The target is a CRM domain-containing protein from Bacillales.

Target sequence: MLTGPQKRFLRKEAHGLQPIFQVGKGGVNPNMVSQISDALLARELLKVSVLQNCEVPKEEVAEMLSERTGSELVQLIGRTIILYKESHKNKQIELP

Starting antibody Fv, numbered sequentially along each chain: VH: QVQLQESGPGLVKPSQTLSLTCSFSGFSSPSDRLAFGWIRQPSGKGLEWLAYISASGNTYYNPSLKSRLTISKDTSKNQVSLKITSVTAADTAVYFCARLLKLIMDYWGQGTLVTVSS VL: DIQMTQSTSSLSASVGDRVTITCRASQRIDSYLAWYQQKPGKAVKLLIYYANKLQSGVPSRFSGSGSGTDYTLTISSLQQEDFATYFCQQFLRLPFTFGQGTKLEIK

Folding the sequences together gives this model.
């Protein structure tokens, strides 16, 4: 569970990142969950965009991704989801 | 070792607020890493998902009852609660709590019957 | 909402029989499906998750299969303790929804 200061730190760290996944019309599927999980293992922090044609509400997409990947939802702002998961294998971020 | 135990009023009058508590214990994860949901079953009928609270405290509700439901988690007491306002006879059911792991309801309580009657 | 349909509400079988219980989703659920066993007076028990993964502690005579919209639960050799009601449930999308249940009666 992230604290308020930890979330603020991660939001700052995420400012320069570009979304590397896009959730389209059909929403989140198992292949996308696997790809995001692998990316979190490598990067710890990433952005996912929810495309305008996505039939699933963006809040639901954010929750499903966070729960299924075992990651923390740092922020949902506009249609951008920021996820964090500590990677013991590829640790890169020291939380405050 | 894992236990989930629902408790509730048994009988509630129409228009009142139904309050349910689920006490949990025996999970290896800390309480603030646990997610829970509430499900109900009217007599002789199917299961209806009501609400879910994530490990981080985000709440999600069945749209058919959204304005009447409140789910909360008290990590210091190891409890999850559900409130349903303005109850009617249609809210008579057995109410279950369950732990969710990656959205899978892997442990359920035994359920508690709530009857809404004058 | 995704509707889950169990077309058989009640099924009778003998100990030792191979039993199948079917479940259909109103739209593709991509194997985000669980099977539960409900016995009177007992907590509901998770049997199968992700359509075909056996939950820890569940006997190997239980298995799941299917994809897309069509799923089955199979009990390869029915035991007396398997008398129960069985529910499928999708967990792809909110609201989570359940089939109406299939009651298995042992002759």
């Amino acid at each position: 569970m992230l604290t308020g200061p930890q979330k603020r730190f991660l939001r700052k760290e995420a400012h320069g990142l570009q979304p590397i996944f896009q959730v389209g019309k059909g929403g989140v599927n198992p292949n996308m969950v696997s790809q995001i999980s692998d990316a979190l293992l490598a990067r710890e922090l990433l952005k996912v965009s929810v495309l305008q044609n996505c039939e699933v509400p963006k809040e639901e997409v954010a929750e499903m991704l966070s729960e299924r990947t075992g990651s923390e939802l740092v922020q949902l702002i506009g249609r951008t989801i920021i996820l964090y998961k500590e990677s013991h294998k590829n640790k890169q971020i020291e939380l405050p | 070792q894992v236990q989930l135990q629902e408790s509730g009023p048994g009988l509630v009058k129409p228009s009142q607020t139904l309050s349910l508590t689920c006490s949990f214990s025996g999970f290896s994860s800390p309480s603030d890493r646990l997610a829970f949901g509430w499900i109900r079953q009217p007599s002789g009928k199917g299961l209806e998902w009501l609400a879910y609270i994530s490990a981080s405290g985000n709440t999600y509700y069945n749209p058919s009852l959204k304005s009447r439901l409140t789910i909360s988690k008290d990590t210091s007491k190891n409890q999850v609660s559900l409130k349903i306002t303005s109850v009617t006879a249609a809210d008579t059911a057995v109410y279950f709590c369950a732990r969710l792991l990656k959205l899978i309801m892997d442990y359920w309580g035994q359920g508690t019957l709530v009857t809404v009657s004058s | 909402d995704i509707q889950m349909t169990q077309s058989t509400s009640s099924l009778s079988a003998s100990v030792g029989d191979r039993v199948t219980i079917t479940c259909r989703a109103s739209q593709r659920i991509d194997s985000y499906l669980a099977w539960y066993q409900q016995k009177p007076g007992k907590a509901v028990k998770l049997l199968i998750y992700y359509a075909n993964k056996l939950q820890s502690g569940v006997p190997s005579r239980f298995s799941g299969s299917g994809s897309g919209t069509d799923y089955t639960l199979t009990i390869s050799s029915l035991q007396q303790e398997d008398f129960a009601t069985y529910f499928c449930q999708q967990f792809l999308r909110l609201p989570f929804t359940f089939g109406q249940g299939t009651k298995l009666e042992i002759k």

All structures and binding outcomes here are computed predictions, and none comes from an experiment.

## Mutant 1

If the binder carried heavy Ala55Ser, would its predicted binding get stronger?

Prediction: Yes, it would get stronger. In CDR-H2, the alanine only grazes target Met1 and Glu67. Serine hydrogen-bonds to Glu67, on a target helix, through both its side chain and its backbone, while heavy Ser54 and Asn58 gain bonds to target Glu63. A small hydroxyl seems to suit this acidic surface, even though heavy Tyr52 loses its hold on Glu67. This mutant becomes the parent sequence.

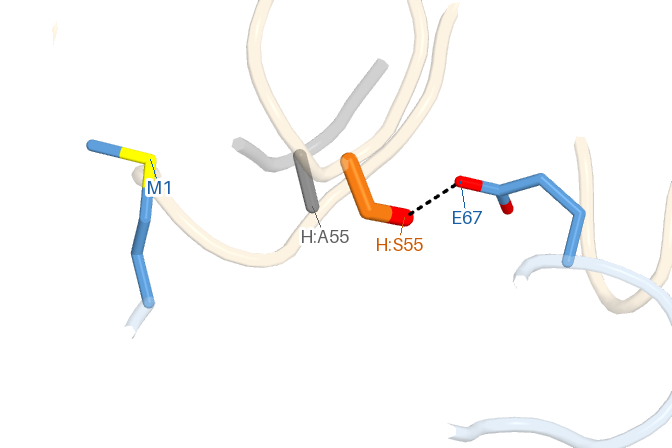
Heavy Ala55Ser beside target Met1 and Glu67, with the old side chain gray, the new one orange and target residues blue. Throughout, dashed lines are the polar contacts of just the one model drawn; only those that persist from model to model count as bonds in the text.

## Mutant 2

Is predicted binding preserved in the heavy Asp32Val/light Arg93Ser mutant?

Prediction: No, it is greatly reduced. Heavy Asp32, in CDR-H1, hardly reaches target Met1, but light Arg93, in CDR-L3, rests against target Val56 and forms a salt bridge with Glu60. Serine cannot supply that charge pair, which is a plausible cause, although the mutant cannot be placed reliably on the target.

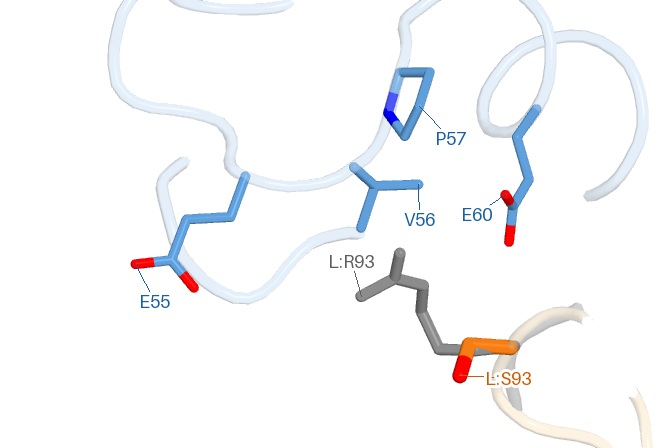
Light Arg93Ser laid onto the parent's pose, near target Val56 and Glu60.

## Mutant 3

Is heavy Leu103Gly/light Leu92Phe predicted to improve on the parent sequence?

Prediction: No, it is a large step backward. Heavy Leu103, in CDR-H3, lies against target Met64, Glu67 and Arg68, and the backbone of light Leu92, in CDR-L3, hydrogen-bonds to that same arginine. Glycine would remove the packing, and phenylalanine might crowd the site. With no dependable model of the complex, neither can be singled out.

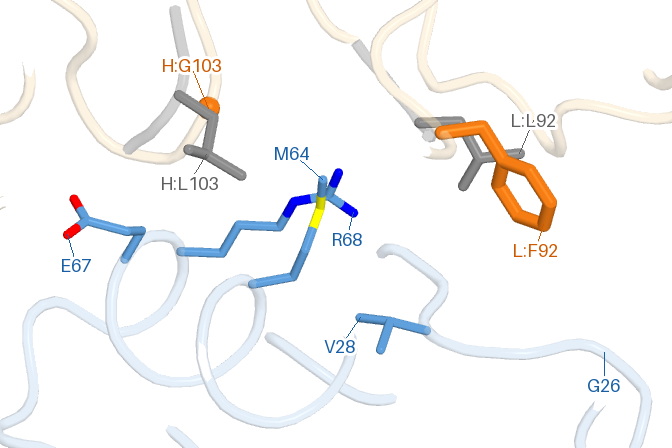
Heavy Leu103Gly and light Leu92Phe with target Met64, Glu67 and Arg68.

## Mutant 4

Does heavy Leu103Ile/light Tyr32Phe reduce predicted binding?

Prediction: Yes, it reduces it sharply. Light Tyr32, in CDR-L1, sits against target Asn29, Pro30 and Arg68. Phenylalanine lacks only its hydroxyl, and isoleucine merely moves a branch of heavy Leu103. The new contacts are uncertain, but so large a loss from such modest changes suggests a close fit around target Arg68.

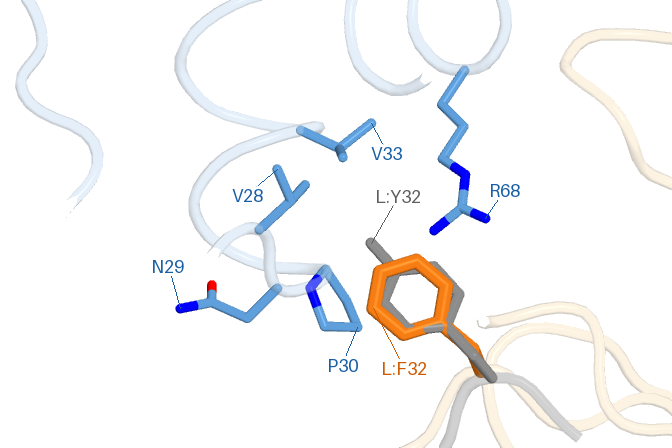
Light Tyr32Phe with target Asn29, Pro30 and Arg68.

## Mutant 5

Is heavy Leu103Tyr/light Tyr32Phe likely to hurt the modelled interaction?

Prediction: Yes, it likely hurts it badly. Both new residues keep the old packing partners, and light Phe32 adds target Val28. Elsewhere, heavy Tyr52 loses its hydrogen bond to target Glu63, and light Arg93 and Leu94 lose packing against target Val56 and Glu60, respectively. The bulkier heavy Tyr103 may disturb the fit, though the missing hydroxyl at light position 32 could also matter.

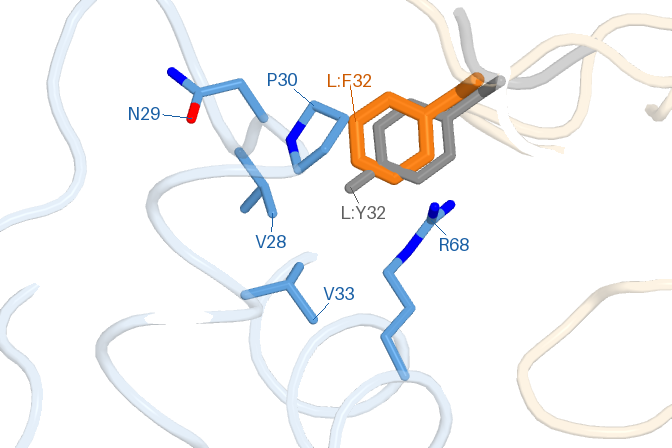
Light Tyr32Phe among target Val28, Asn29, Pro30 and Arg68.

## Mutant 6

Would one expect heavy Tyr52Ser/light Tyr32Gly to bind less well than the parent sequence?

Prediction: Yes, far weaker binding is expected. Heavy Tyr52, in CDR-H2, leans on target Glu63 and hydrogen-bonds to it, while light Tyr32 covers target Asn29, Pro30 and Arg68. No convincing bound arrangement emerges, probably because removing both rings strips away too much contact surface.

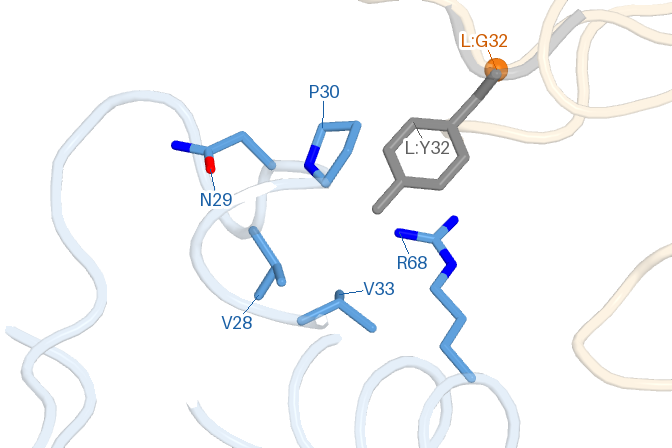
Light Tyr32Gly laid onto the parent's pose, near target Asn29, Pro30 and Arg68.

## Mutant 7

If the binder carried heavy Ser54Lys/light Arg93Lys, would its predicted binding get stronger?

Prediction: No, it would weaken greatly. Heavy Ser54, in CDR-H2, hydrogen-bonds to target Glu63, and light Arg93 pairs with target Glu60. Lysines would complement both acids, yet the mutant has no trustworthy placement. Side-chain length and hydrogen-bond geometry may count for more than charge alone.

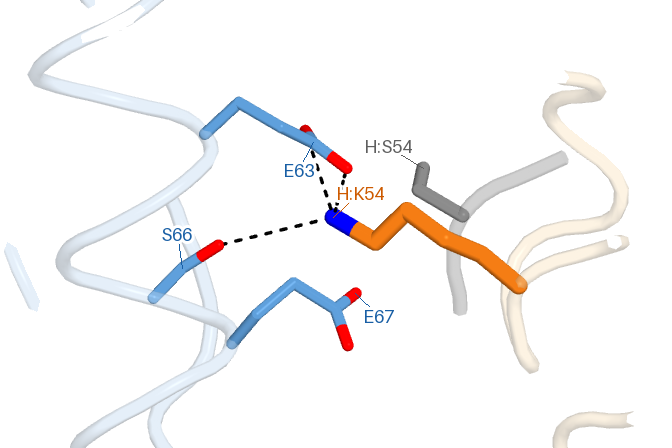
Heavy Ser54Lys with target Glu63, Ser66 and Glu67.

## Mutant 8

Is predicted binding preserved in the light Arg93Tyr mutant?

Prediction: No, it falls steeply. The new contacts cannot be assigned, but this single mutation isolates light Arg93. Tyrosine could in principle cover target Val56, yet it cannot form a salt bridge with target Glu60, so the arginine's charge and shape appear important.

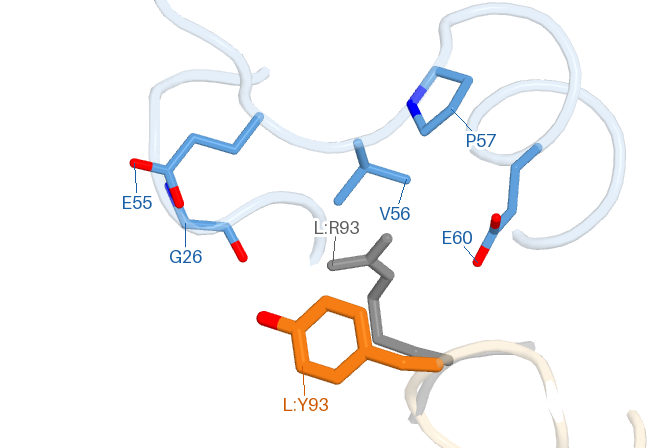
Light Arg93Tyr laid onto the parent's pose, near target Val56 and Glu60.

## Mutant 9

Is light Tyr32Lys/light Phe91Tyr predicted to improve on the parent sequence?

Prediction: No, it is a major step backward. Both original residues meet target Arg68, light Tyr32 by packing and light Phe91, in CDR-L3, through a backbone hydrogen bond. Lysine would replace a ring with a positive charge beside that arginine. Repulsion is plausible, but the complex is too uncertain to show it, and the added hydroxyl may contribute.

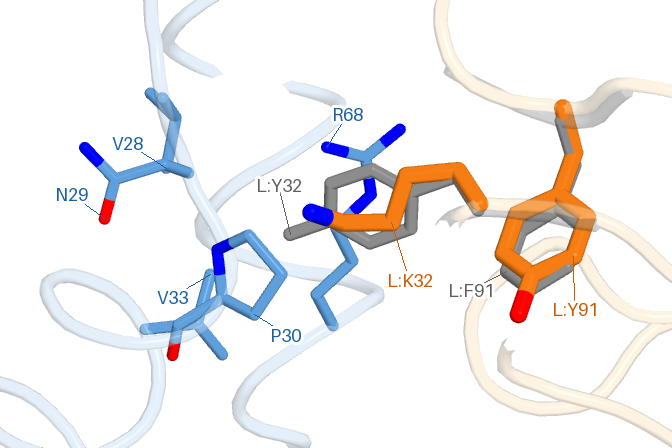
Light Tyr32Lys/light Phe91Tyr laid onto the parent's pose, near target Pro30 and Arg68.

## Mutant 10

Does heavy Ser54Arg reduce predicted binding?

Prediction: Yes, it reduces it. In place of serine's hydrogen bond to target Glu63, arginine forms salt bridges with Glu63 and Glu67 and bonds to Ser66. However, heavy Ser55 loses its bonds to target Glu67, and heavy Asn58 its bond to target Glu63. The long side chain apparently costs its neighbours more than it gains.

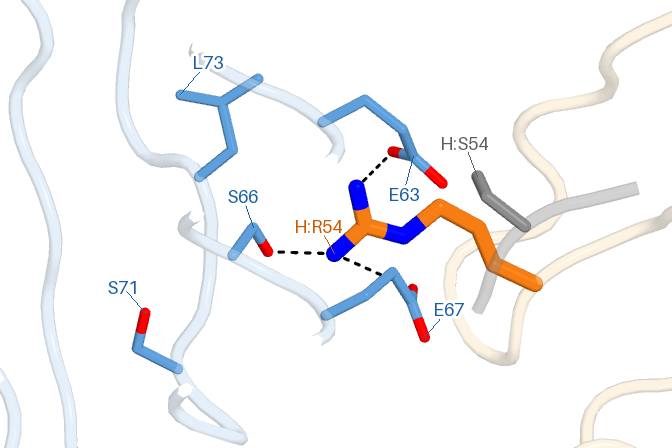
Heavy Ser54Arg with target Glu63, Ser66 and Glu67.

## Mutant 11

Is heavy Ser56Gln/heavy Tyr60Trp likely to hurt the modelled interaction?

Prediction: No, it should help a great deal. Both positions lie in CDR-H2. Heavy Ser56 scarcely meets the target, whereas the longer glutamine hydrogen-bonds to target Ser66 and the backbones of Ser71 and Leu73, and lies along the strand residues Glu72 and Leu73. Heavy Tyr60 rests only on target Glu63, whereas tryptophan spans Glu59, Glu60 and Glu63 and hydrogen-bonds to the last.

Heavy Ser54 meanwhile trades its bond to target Glu63 for packing against Glu67. Greater reach probably explains the gain, though each mutation's share is unknown. Both join the parent sequence.

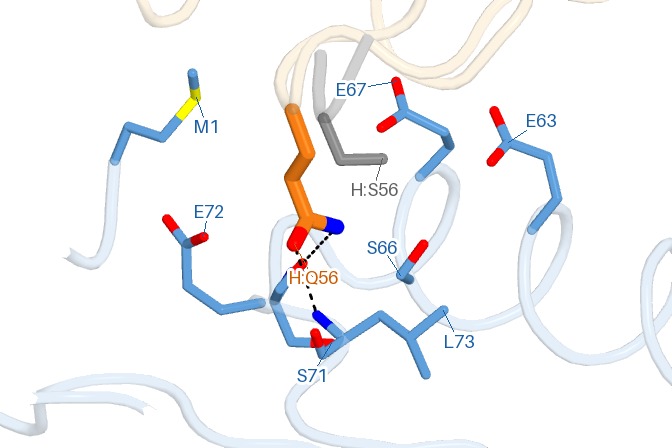
Heavy Ser56Gln with target Ser66, Ser71, Glu72 and Leu73.

## Mutant 12

Would one expect heavy Leu103Glu/light Leu94Thr to bind less well than the parent sequence?

Prediction: Yes, much weaker binding is expected. Both leucines touch target Met64. Heavy Glu103 keeps that contact and gains a salt bridge to target Arg68, but stops packing against Glu67 and Arg68. Light Thr94, in CDR-L3, adds a hydrogen bond to target Glu60 but leaves Met64. The binder shifts, and heavy Tyr52 loses target Glu63. Polar groups seem poor substitutes for nonpolar cover around the methionine.

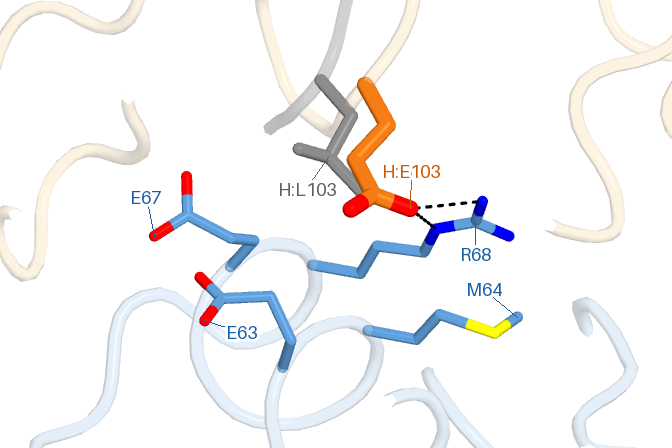
Heavy Leu103Glu with target Met64, Glu67 and Arg68.

## Mutant 13

If the binder carried heavy Ser54Thr, would its predicted binding get stronger?

Prediction: No, it would weaken instead. Serine touches target Glu67, and threonine touches Glu63 as well. Heavy Tyr52 gives up target Glu63 and bonds to Glu67, while light Tyr32 gains a bond to target Arg68. The extra methyl group may crowd the heavy-chain tyrosine out of a better arrangement.

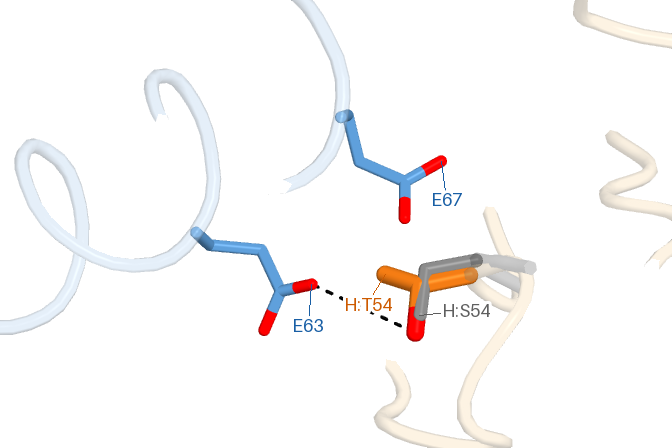
Heavy Ser54Thr with target Glu63 and Glu67.

## Mutant 14

Is predicted binding preserved in the light Asp30Tyr mutant?

Prediction: No, it is severely reduced. The aspartate, in CDR-L1, sits against target Pro30. The tyrosine instead meets target Ile20, with the binder docked differently. The ring may not fit the original site, but the contacts do not establish why the binder moves.

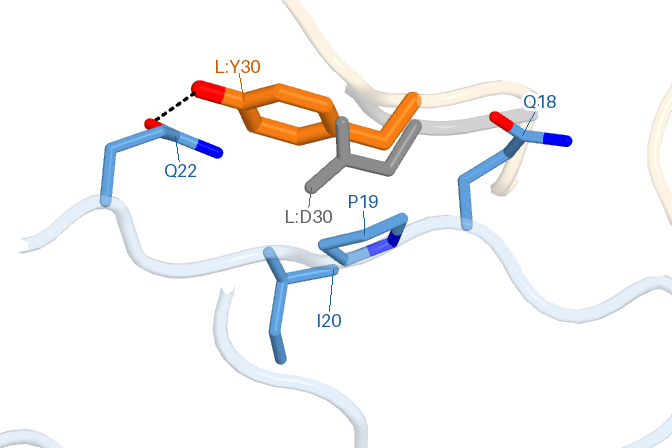
Light Asp30Tyr with the parent laid onto the mutant's pose, near target Pro19, Ile20 and Gln22.

## Mutant 15

Is heavy Asp32Ile/light Leu92Ser predicted to improve on the parent sequence?

Prediction: Yes, it is an improvement. Heavy Ile32 settles against target Met1, which the aspartate only brushes. Light Ser92 keeps the backbone hydrogen bond to target Arg68, and light Tyr32 gains a bond to that arginine. The benefit could come from nonpolar contact with the methionine, more room around the arginine, or both. The two mutations enter the parent sequence.

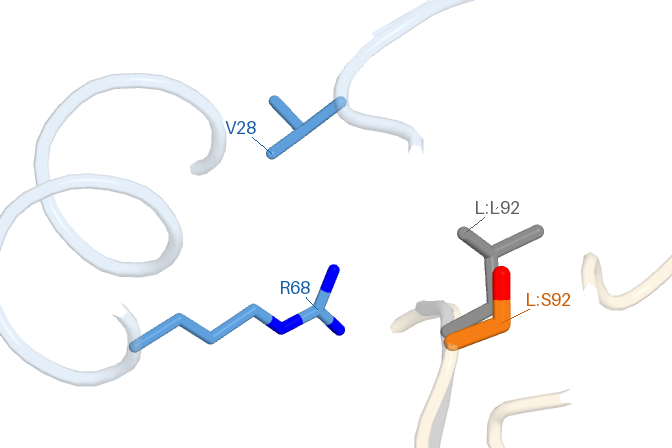
Light Leu92Ser with target Val28 and Arg68.

## Mutant 16

Does heavy Ser55Arg/light Asp30Pro reduce predicted binding?

Prediction: No, binding holds at about the same level. Heavy Arg55 keeps serine's backbone bond to target Glu67, forms salt bridges with Glu67 and Glu72, and bonds to Ser66 and the backbone of Ser71. Light Pro30 touches target Asn29, as the aspartate does in this parent, while heavy Ile32 loses target Met1. That loss, or the cost of pulling an arginine out of water, may offset the new bonds. The parent sequence stays unchanged.

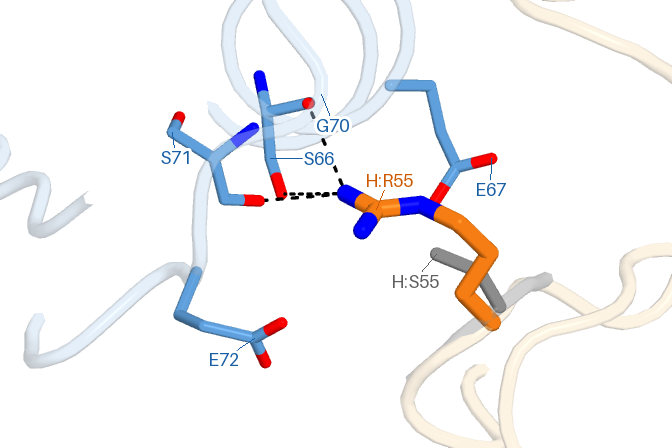
Heavy Ser55Arg with target Ser66, Glu67, Ser71 and Glu72.

## What the predictions favor

The best design carries heavy Asp32Ile/Ala55Ser/Ser56Gln/Tyr60Trp and light Leu92Ser. It is predicted to bind far better than the start, through a confidently modelled interface.

Its sequence: VH: QVQLQESGPGLVKPSQTLSLTCSFSGFSSPSIRLAFGWIRQPSGKGLEWLAYISSQGNTWYNPSLKSRLTISKDTSKNQVSLKITSVTAADTAVYFCARLLKLIMDYWGQGTLVTVSS VL: DIQMTQSTSSLSASVGDRVTITCRASQRIDSYLAWYQQKPGKAVKLLIYYANKLQSGVPSRFSGSGSGTDYTLTISSLQQEDFATYFCQQFSRLPFTFGQGTKLEIK

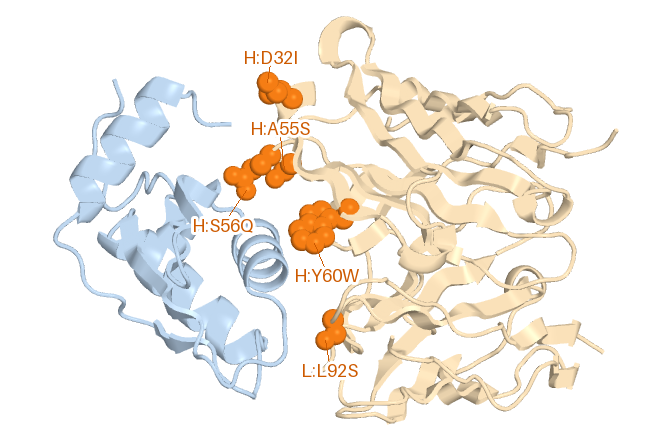
The whole complex, with the target pale blue, the binder pale orange and side chains that differ from the start as orange spheres.

The predictions favor a binder that grips the target's largely acidic helix from Glu59 to Arg68. Light Arg93 pairs with target Glu60, and the aromatic hydrogen-bond donors heavy Tyr52 and Trp60 meet target Glu63. Leucines at heavy 103 and light 94 cover target Met64. Target Arg68 is held by light Tyr32 and the backbones of light 91 and 92, where a serine suffices at 92.

Alongside these, the predictions favor a small serine at heavy 54, a hydrogen-bond donor for target Glu67 at heavy 55, a glutamine at heavy 56 reaching the target strand, and an isoleucine at heavy 32 against target Met1. The support for heavy 32, 56 and 60 and light 92 comes only from paired mutations.

They argue against enlarging heavy 54, replacing light Arg93 or putting tyrosine at light 30. Every mutant that alters heavy Leu103 or light Tyr32 also fares much worse, though always with a second mutation present. Above all, avoid adding a salt bridge at the expense of existing packing or a neighbour's hydrogen bonds.